# Design review: a minibinder against Escherichia coli YfjJ

## The starting design and how it sat

The target was YfjJ, an uncharacterized Escherichia coli protein, and the binder was a 63-residue minibinder. Every structure and binding outcome here is a computational prediction, and none came from an assay.

Target sequence: MTYDSEFGSHVSLYRDRIKQVIDDSLNEHLNSMILRVDLHDPIDTENMDNPFFQPRVDSGAISRFTSALKAKLKHDKHIKTQRKDWPDSRHSTLRYAWVREYTKNRKRHYHLILCFNQDAYYHLGDYDLNRNTLRTMITTAWYSALGIPIDSSGKLVNYPPNGKYLLNRKRDNFEQTYSDLMNRVDYMTKVRTKIVGDGDRNFGCSRG

Starting binder: MKTLEEALEYAEKYGPSQAVWRNPDNPDRLLYLDVYRDDGDEYLLFYSDDDDDDDVFFVEVRR

Modelled complex:
Amino acid sequence: MTYDSEFGSHVSLYRDRIKQVIDDSLNEHLNSMILRVDLHDPIDTENMDNPFFQPRVDSGAISRFTSALKAKLKHDKHIKTQRKDWPDSRHSTLRYAWVREYTKNRKRHYHLILCFNQDAYYHLGDYDLNRNTLRTMITTAWYSALGIPIDSSGKLVNYPPNGKYLLNRKRDNFEQTYSDLMNRVDYMTKVRTKIVGDGDRNFGCSRG
Amino acid sequence: MKTLEEALEYAEKYGPSQAVWRNPDNPDRLLYLDVYRDDGDEYLLFYSDDDDDDDVFFVEVRR
Repeated sequence: MTYDSEFGSHVSLYRDRIKQVIDDSLNEHLNSMILRVDLHDPIDTENMDNPFFQPRVDSGAISRFTSALKAKLKHDKHIKTQRKDWPDSRHSTLRYAWVREYTKNRKRHYHLILCFNQDAYYHLGDYDLNRNTLRTMITTAWYSALGIPIDSSGKLVNYPPNGKYLLNRKRDNFEQTYSDLMNRVDYMTKVRTKIVGDGDRNFGCSRG
Repeated sequence: MKTLEEALEYAEKYGPSQAVWRNPDNPDRLLYLDVYRDDGDEYLLFYSDDDDDDDVFFVEVRR
């Protein structure tokens, strides 16, 4: 089933699932941060003569990414709890939804939303390989999923401008912010950019 | 087949992003390695390719 917008036809099932992911975050975390992230395959020129640098670009890469990020967040909580810096109220359940798309040049990329408890993770922070900022954890999780060495740029992970949405059902700006987020979600569900019939999933999300 | 020790040696030599571990007691499950770094401390993290299993175990190794 599809629906129409100013961006063309959309997959309504994907939109409904993404909405549920966002609502589940709000039901658990009064202050929720929703973050848009784009993941890209390497474009050029891994050293194909060196077997230690062949990227793992199979269809399982996105599941490895979400698993790697979940592991990093679980360990981050563990370390911070041991240092007695984090009260229990700062727990953050990782929630996500992703769509797979292809560019005009048939390059694979993923559009994601990631949902966090804002009391635990309220901004991305710097990309810094010596600190476990949220930006560093997300970026390095993708490189780990691809099986390639991290680099100082992190350029395979893009954080779109205005891609952070701070949601709280009790704040005056909630309805406008939620509407703005759902407009971004409508862009993610476009039919035109999805490959059909190749046997691999075009959509995935966290459960609960 | 890689033991845990072999996976750790491989990660030290080539970086954790290149290492994959197959537990001989559960050979149908592959674990991938990543690193958590904070303020000079380094931990090796193991994760699977199955993101639907909230009980997916990871093993930390402190250096």

The binder lay against YfjJ mainly through two strands. On the first, the backbones of L33 and V35 hydrogen-bonded to target S144 and K72, while D34 and D38 formed salt bridges with target K72 and R83. Binder Y32 and Y36, with Y43, L45 and Y47 from the second strand, lined the target helix between R64 and I79. Binder loops reached target S67 on that helix and the target loops around R56 and G147.

Each variant was built from, and compared with, the best design up to that point, called the parent sequence. Substitutions always refer to the binder.

## The first strand, the helix and the flanking loops

D51P replaced a loop aspartate that hydrogen-bonded to target T66 and Y96. Predicted binding slightly trailed that of the parent sequence. Proline rested against target S63, T66 and S67 and kept the backbone bond to target K70, but both side-chain hydrogen bonds disappeared, as did first-strand hydrogen bonds to target S144 and K72. The added packing probably fell just short of repaying these losses.

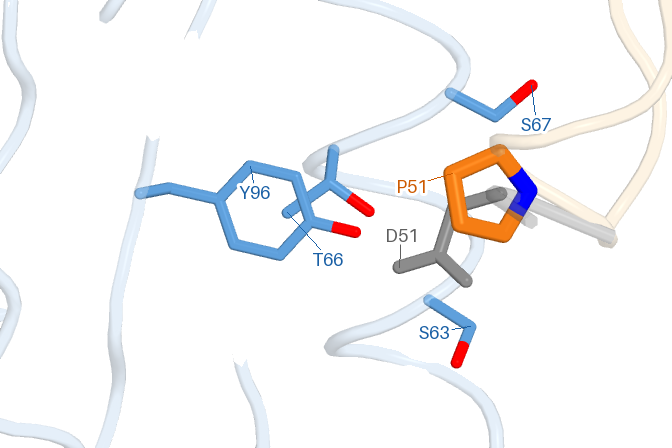
D51P beside target S63, T66, S67 and Y96, with the old side chain gray, the new one orange and target residues blue. Only one of the repeated predictions is pictured each time, with dashes for its possible hydrogen bonds; the text goes by what most predictions agree on, which may be fewer bonds.

Y14L changed a helix tyrosine that leaned on target F52. With leucine in place, the binder was expected to bind worse. It could not be placed reliably on the target, so the loss of an aromatic pairing is only a possible cause.

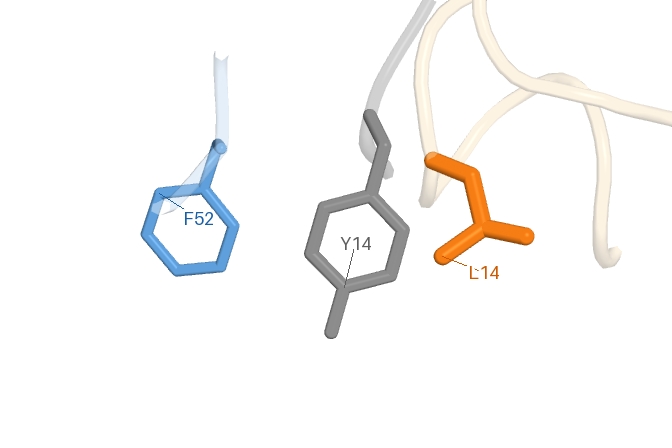
Y14L beside target F52.

D34L altered the first-strand aspartate that paired with target K72 and hydrogen-bonded to target S144. Modelled binding was diminished. No trustworthy pose emerged, but leucine can make neither polar interaction, which suggests that this site needed more than a side chain of similar size.

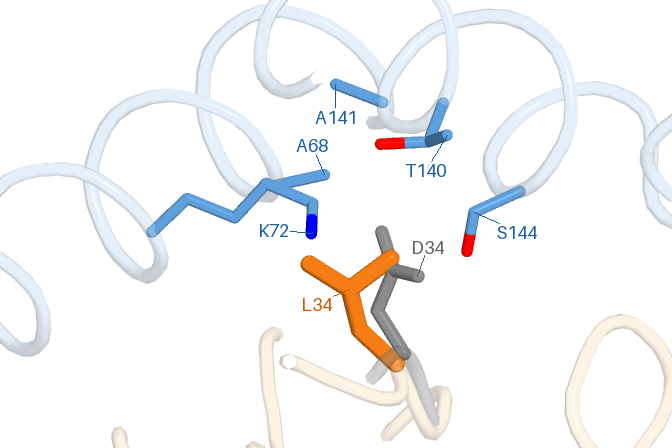
D34L with target A68, K72, T140, A141 and S144.

Q18S shortened a loop glutamine that hydrogen-bonded to the backbone of target G147. The variant was predicted to bind more weakly than the parent sequence. Its placement was uncertain; serine may have lacked the reach for that bond.

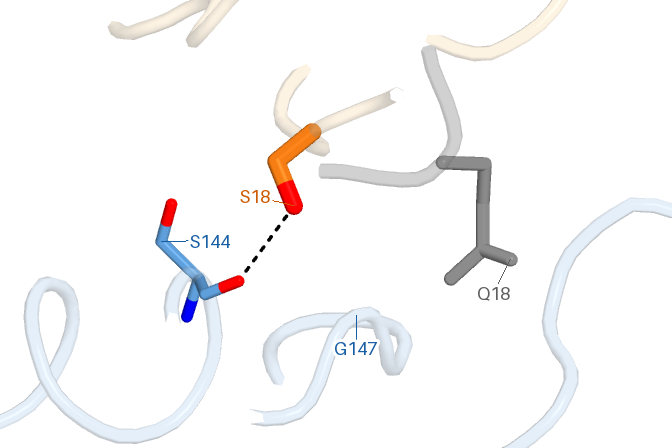
Q18S near target S144 and G147, with the old binder laid onto the new pose.

V20A trimmed a loop valine that only grazed target R56. Computed binding fell below that of the parent sequence, and the pose was unresolved. So light a contact does not explain the decline, although valine may have helped shape the binder's own loop.

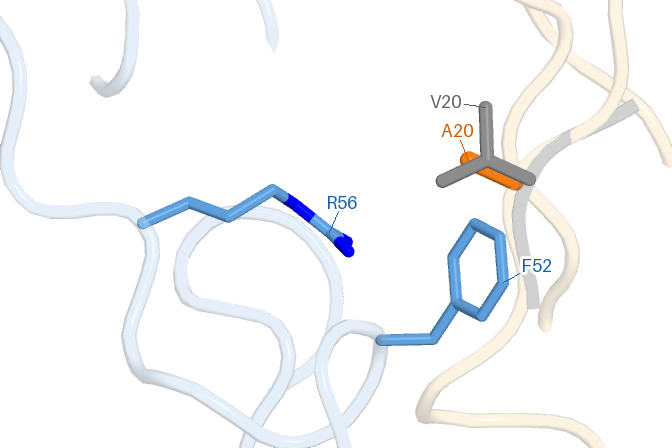
V20A with target F52 and R56.

S48Q enlarged a loop serine whose backbone hydrogen-bonded to target S67. With glutamine there, the binder was expected to bind far worse. No dependable complex was obtained. Glutamine offers the same backbone groups, so crowding or a change in loop shape is a plausible explanation.

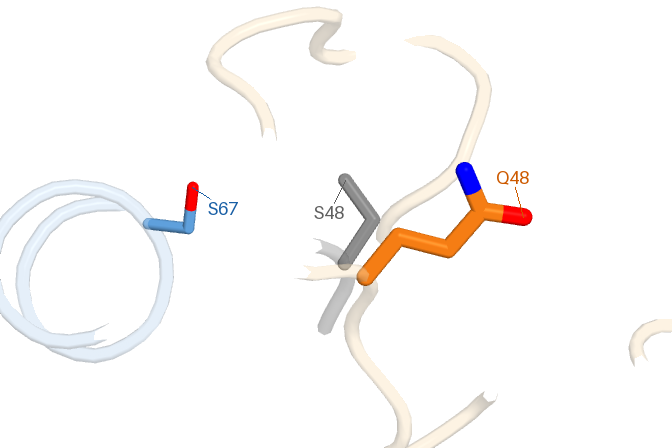
S48Q beside target S67.

D38L removed the first-strand carboxylate that formed a salt bridge with target R83. Predicted binding was greatly diminished, and the binder had no well-defined position. As at position 34, exchanging a paired acid for a hydrocarbon probably removed an electrostatic anchor. The starting design remained the parent sequence.

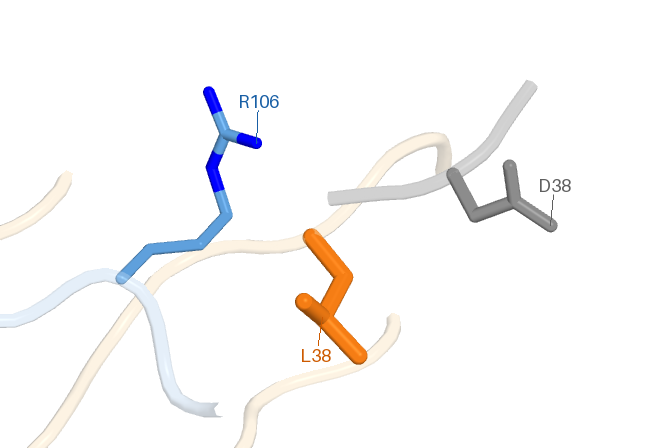
D38L with target R106, the old binder superimposed on the new pose.

## Positions outside the contact surface

E60K reversed the charge of a third-strand residue that had no persistent contact with the target. The variant was predicted to bind more strongly and became the parent sequence. Lysine made no lasting contact either, so the interface did not explain the gain. It might have eased repulsion within this very acidic binder.

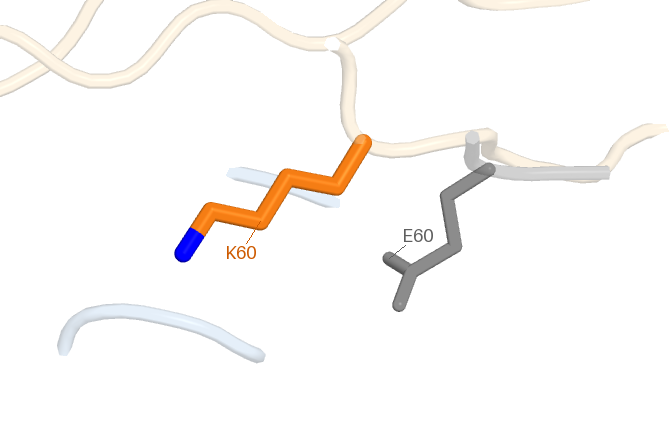
E60K with the old binder laid onto the new pose and no target residue close enough to draw.

Y10Q exchanged a helix tyrosine that likewise had no regular target partner. Modelled binding surpassed that of the parent sequence, and the substitution was carried forward with E60K. Glutamine also lacked a partner, but the backbone of binder R37 gained a hydrogen bond to target N132. Any benefit was presumably indirect.

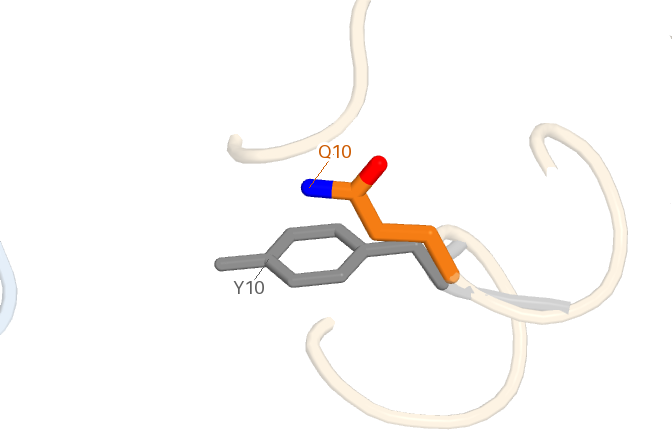
Y10Q, with no target residue near enough to show.

## Around target R56, R64 and G147

D49E lengthened a loop aspartate that lay against target R64. With glutamate in place, the binder was expected to bind slightly better, and this became the parent sequence. E49 formed a salt bridge with target R64 and touched target G60, though it also approached the like charge of target D58. Binder D51 gained a salt bridge to target K70, while hydrogen bonds from binder R37, Y47 and D51 to target N132, the S144 backbone and T66 were lost. The extra methylene probably brought the acid within reach of the arginine, with the trade-offs limiting the gain.

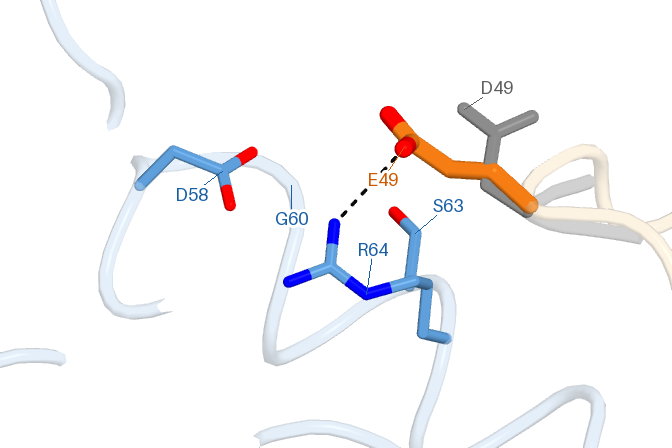
D49E among target D58, G60, S63 and R64.

S17V replaced a loop serine that sat against target G147, hydrogen-bonded to the backbone of target I148 and bonded through its own backbone to target R56. Computed binding was sharply reduced, leaving no credible pose. Valine lacks the hydroxyl and branches close to the main chain, so it may have both lost a bond and crowded the target loop.

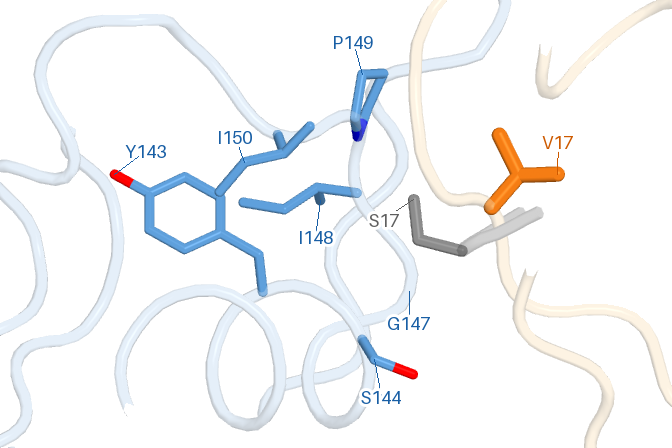
S17V with target Y143, S144 and G147 through I150.

Q18R changed a glutamine that, in this parent sequence, rested on target F53 and P149. Predicted binding was on par with the parent's, and glutamine was retained. Arginine hydrogen-bonded to the backbones of target Q54 and G147, its own backbone bonded to target R56, and binder D39 gained salt bridges to target R83 and R131. Repulsion from target R56 may have offset these additions. Together with Q18S, this suggested a preference for a long polar side chain.

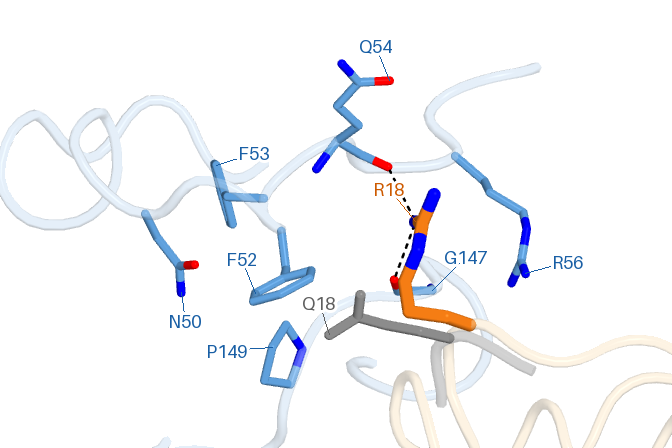
Q18R with target residues including F53, Q54, R56, G147 and P149.

## The face of the target helix and its neighboring loops

Y14L/L45V/Y47V reduced three side chains together. Binder Y14 by then only brushed target N50, L45 lay on target K72 and H75, and Y47 covered target R64, S67 and A68 while hydrogen-bonding to target S144. Predicted binding trailed far behind that of the parent sequence, with no reliable pose. The valines probably left the helix poorly covered, but neither was tried alone, and Y14L had already been unfavorable in the starting design.

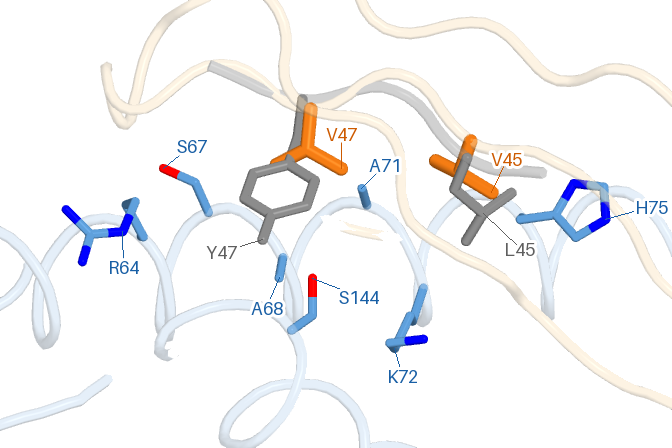
L45V and Y47V with target R64, S67, A68, A71, K72, H75 and S144.

S17G removed the serine side chain that met target G147 and I148. With glycine there, the binder was expected to bind worse, so serine stayed. The backbone bond to target R56 survived, but both other contacts vanished, along with the bridge from binder D51 to target K70. Binder Y14 and Q18 picked up contacts nearby. Since both glycine and valine fared worse than serine, the hydroxyl probably mattered, and valine's bulk may have carried an added cost.

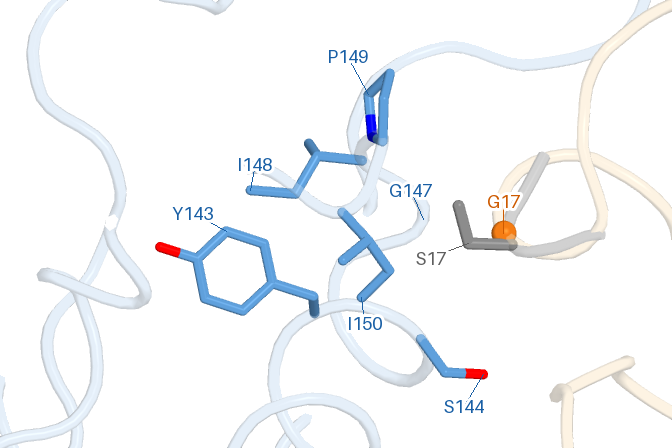
S17G with target Y143, S144 and G147 through I150.

V56W enlarged a loop valine that touched target A71. Modelled binding was essentially unaffected, and the substitution was not kept. Tryptophan spread across target A71, K74 and H75 and hydrogen-bonded to the A71 backbone, and new salt bridges appeared elsewhere. However, binder S17 lost its hold on target G147 and I148, so gains in one region may have cancelled losses in another.

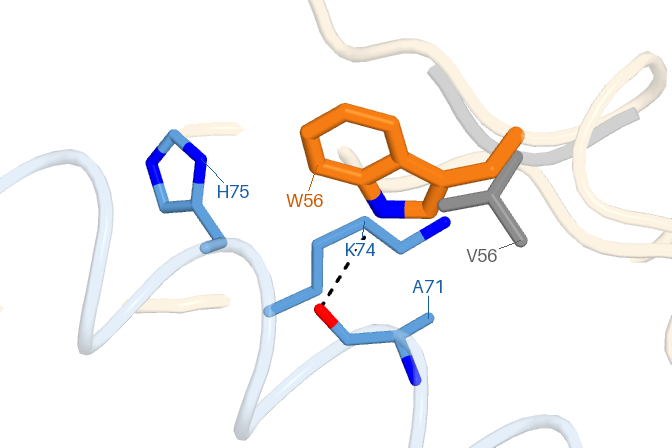
V56W beside target A71, K74 and H75.

## The strand edge at target S144

Q10Y/L33P/R62E restored the helix tyrosine, put proline in the first strand and reversed a charge near the C-terminus. Of the old residues, only L33 consistently engaged the target, through a backbone hydrogen bond to S144. The variant was predicted to bind far more strongly and became the parent sequence. P33 kept that bond, presumably through its carbonyl, since proline has no amide hydrogen. Binder S17 traded its target G147 contact and I148 hydrogen bond for packing against target I148 and P149, while binder Q18 left target F53 and again bonded to the G147 backbone. Proline may have stiffened the strand in a useful shape, but none of the three substitutions can be credited individually.

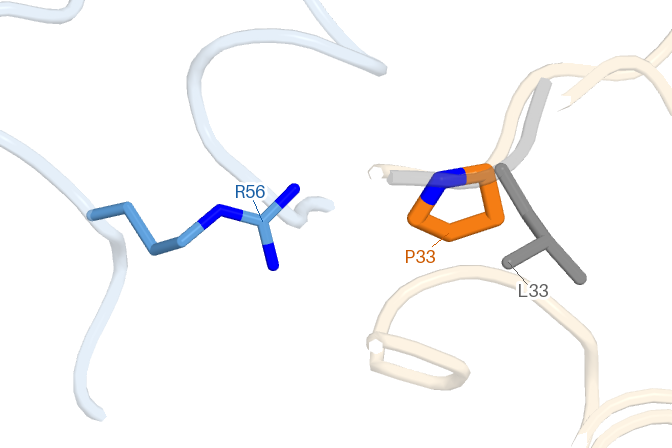
L33P beside target R56.

## What the target wants from a binder

The best design was L33P/D49E/E60K/R62E, with position 10 back at tyrosine. It was predicted to bind far better than the starting design, and its interface was modelled with confidence.

Final binder: MKTLEEALEYAEKYGPSQAVWRNPDNPDRLLYPDVYRDDGDEYLLFYSEDDDDDDVFFVKVER

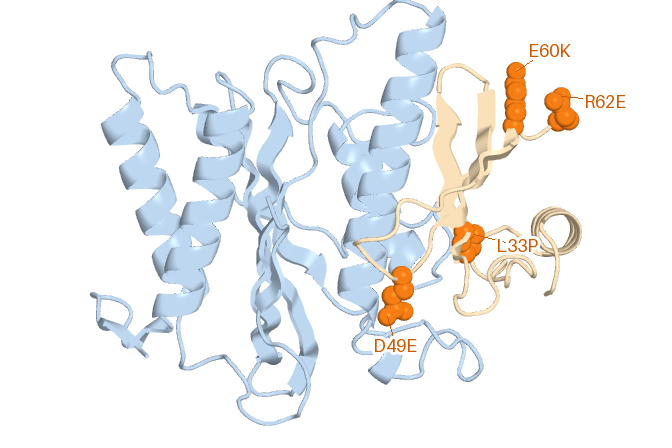
The whole final complex, with the target pale blue, the binder pale orange and side chains that differ from the start as orange spheres.

The predictions favored acids facing the target's basic helix. In the final model, binder D34 paired with target K72, D38 and D41 with target R83, E49 with target R64, and D54 with target K70. Glutamate was slightly preferred to aspartate at 49, and aspartate to proline at 51. Large binder side chains, Y32, Y36, Y43, L45, Y47 and F58, covered the same helix, although none was tested singly. Backbone hydrogen bonds at binder positions 33, 35, 37 and 48 also held the interface.

In the binder's loops, the predictions favored small, polar serines at 17 and 48, a long polar residue at 18, and valine over alanine at 20. They argued against leucine at 14, 34 or 38 and against the combined shrinking of 14, 45 and 47. Extra contacts from arginine at 18 or tryptophan at 56 brought no predicted advantage. The models favored K60, and Y10, P33 and E62 as a set, even though only P33 among these steadily touched the target.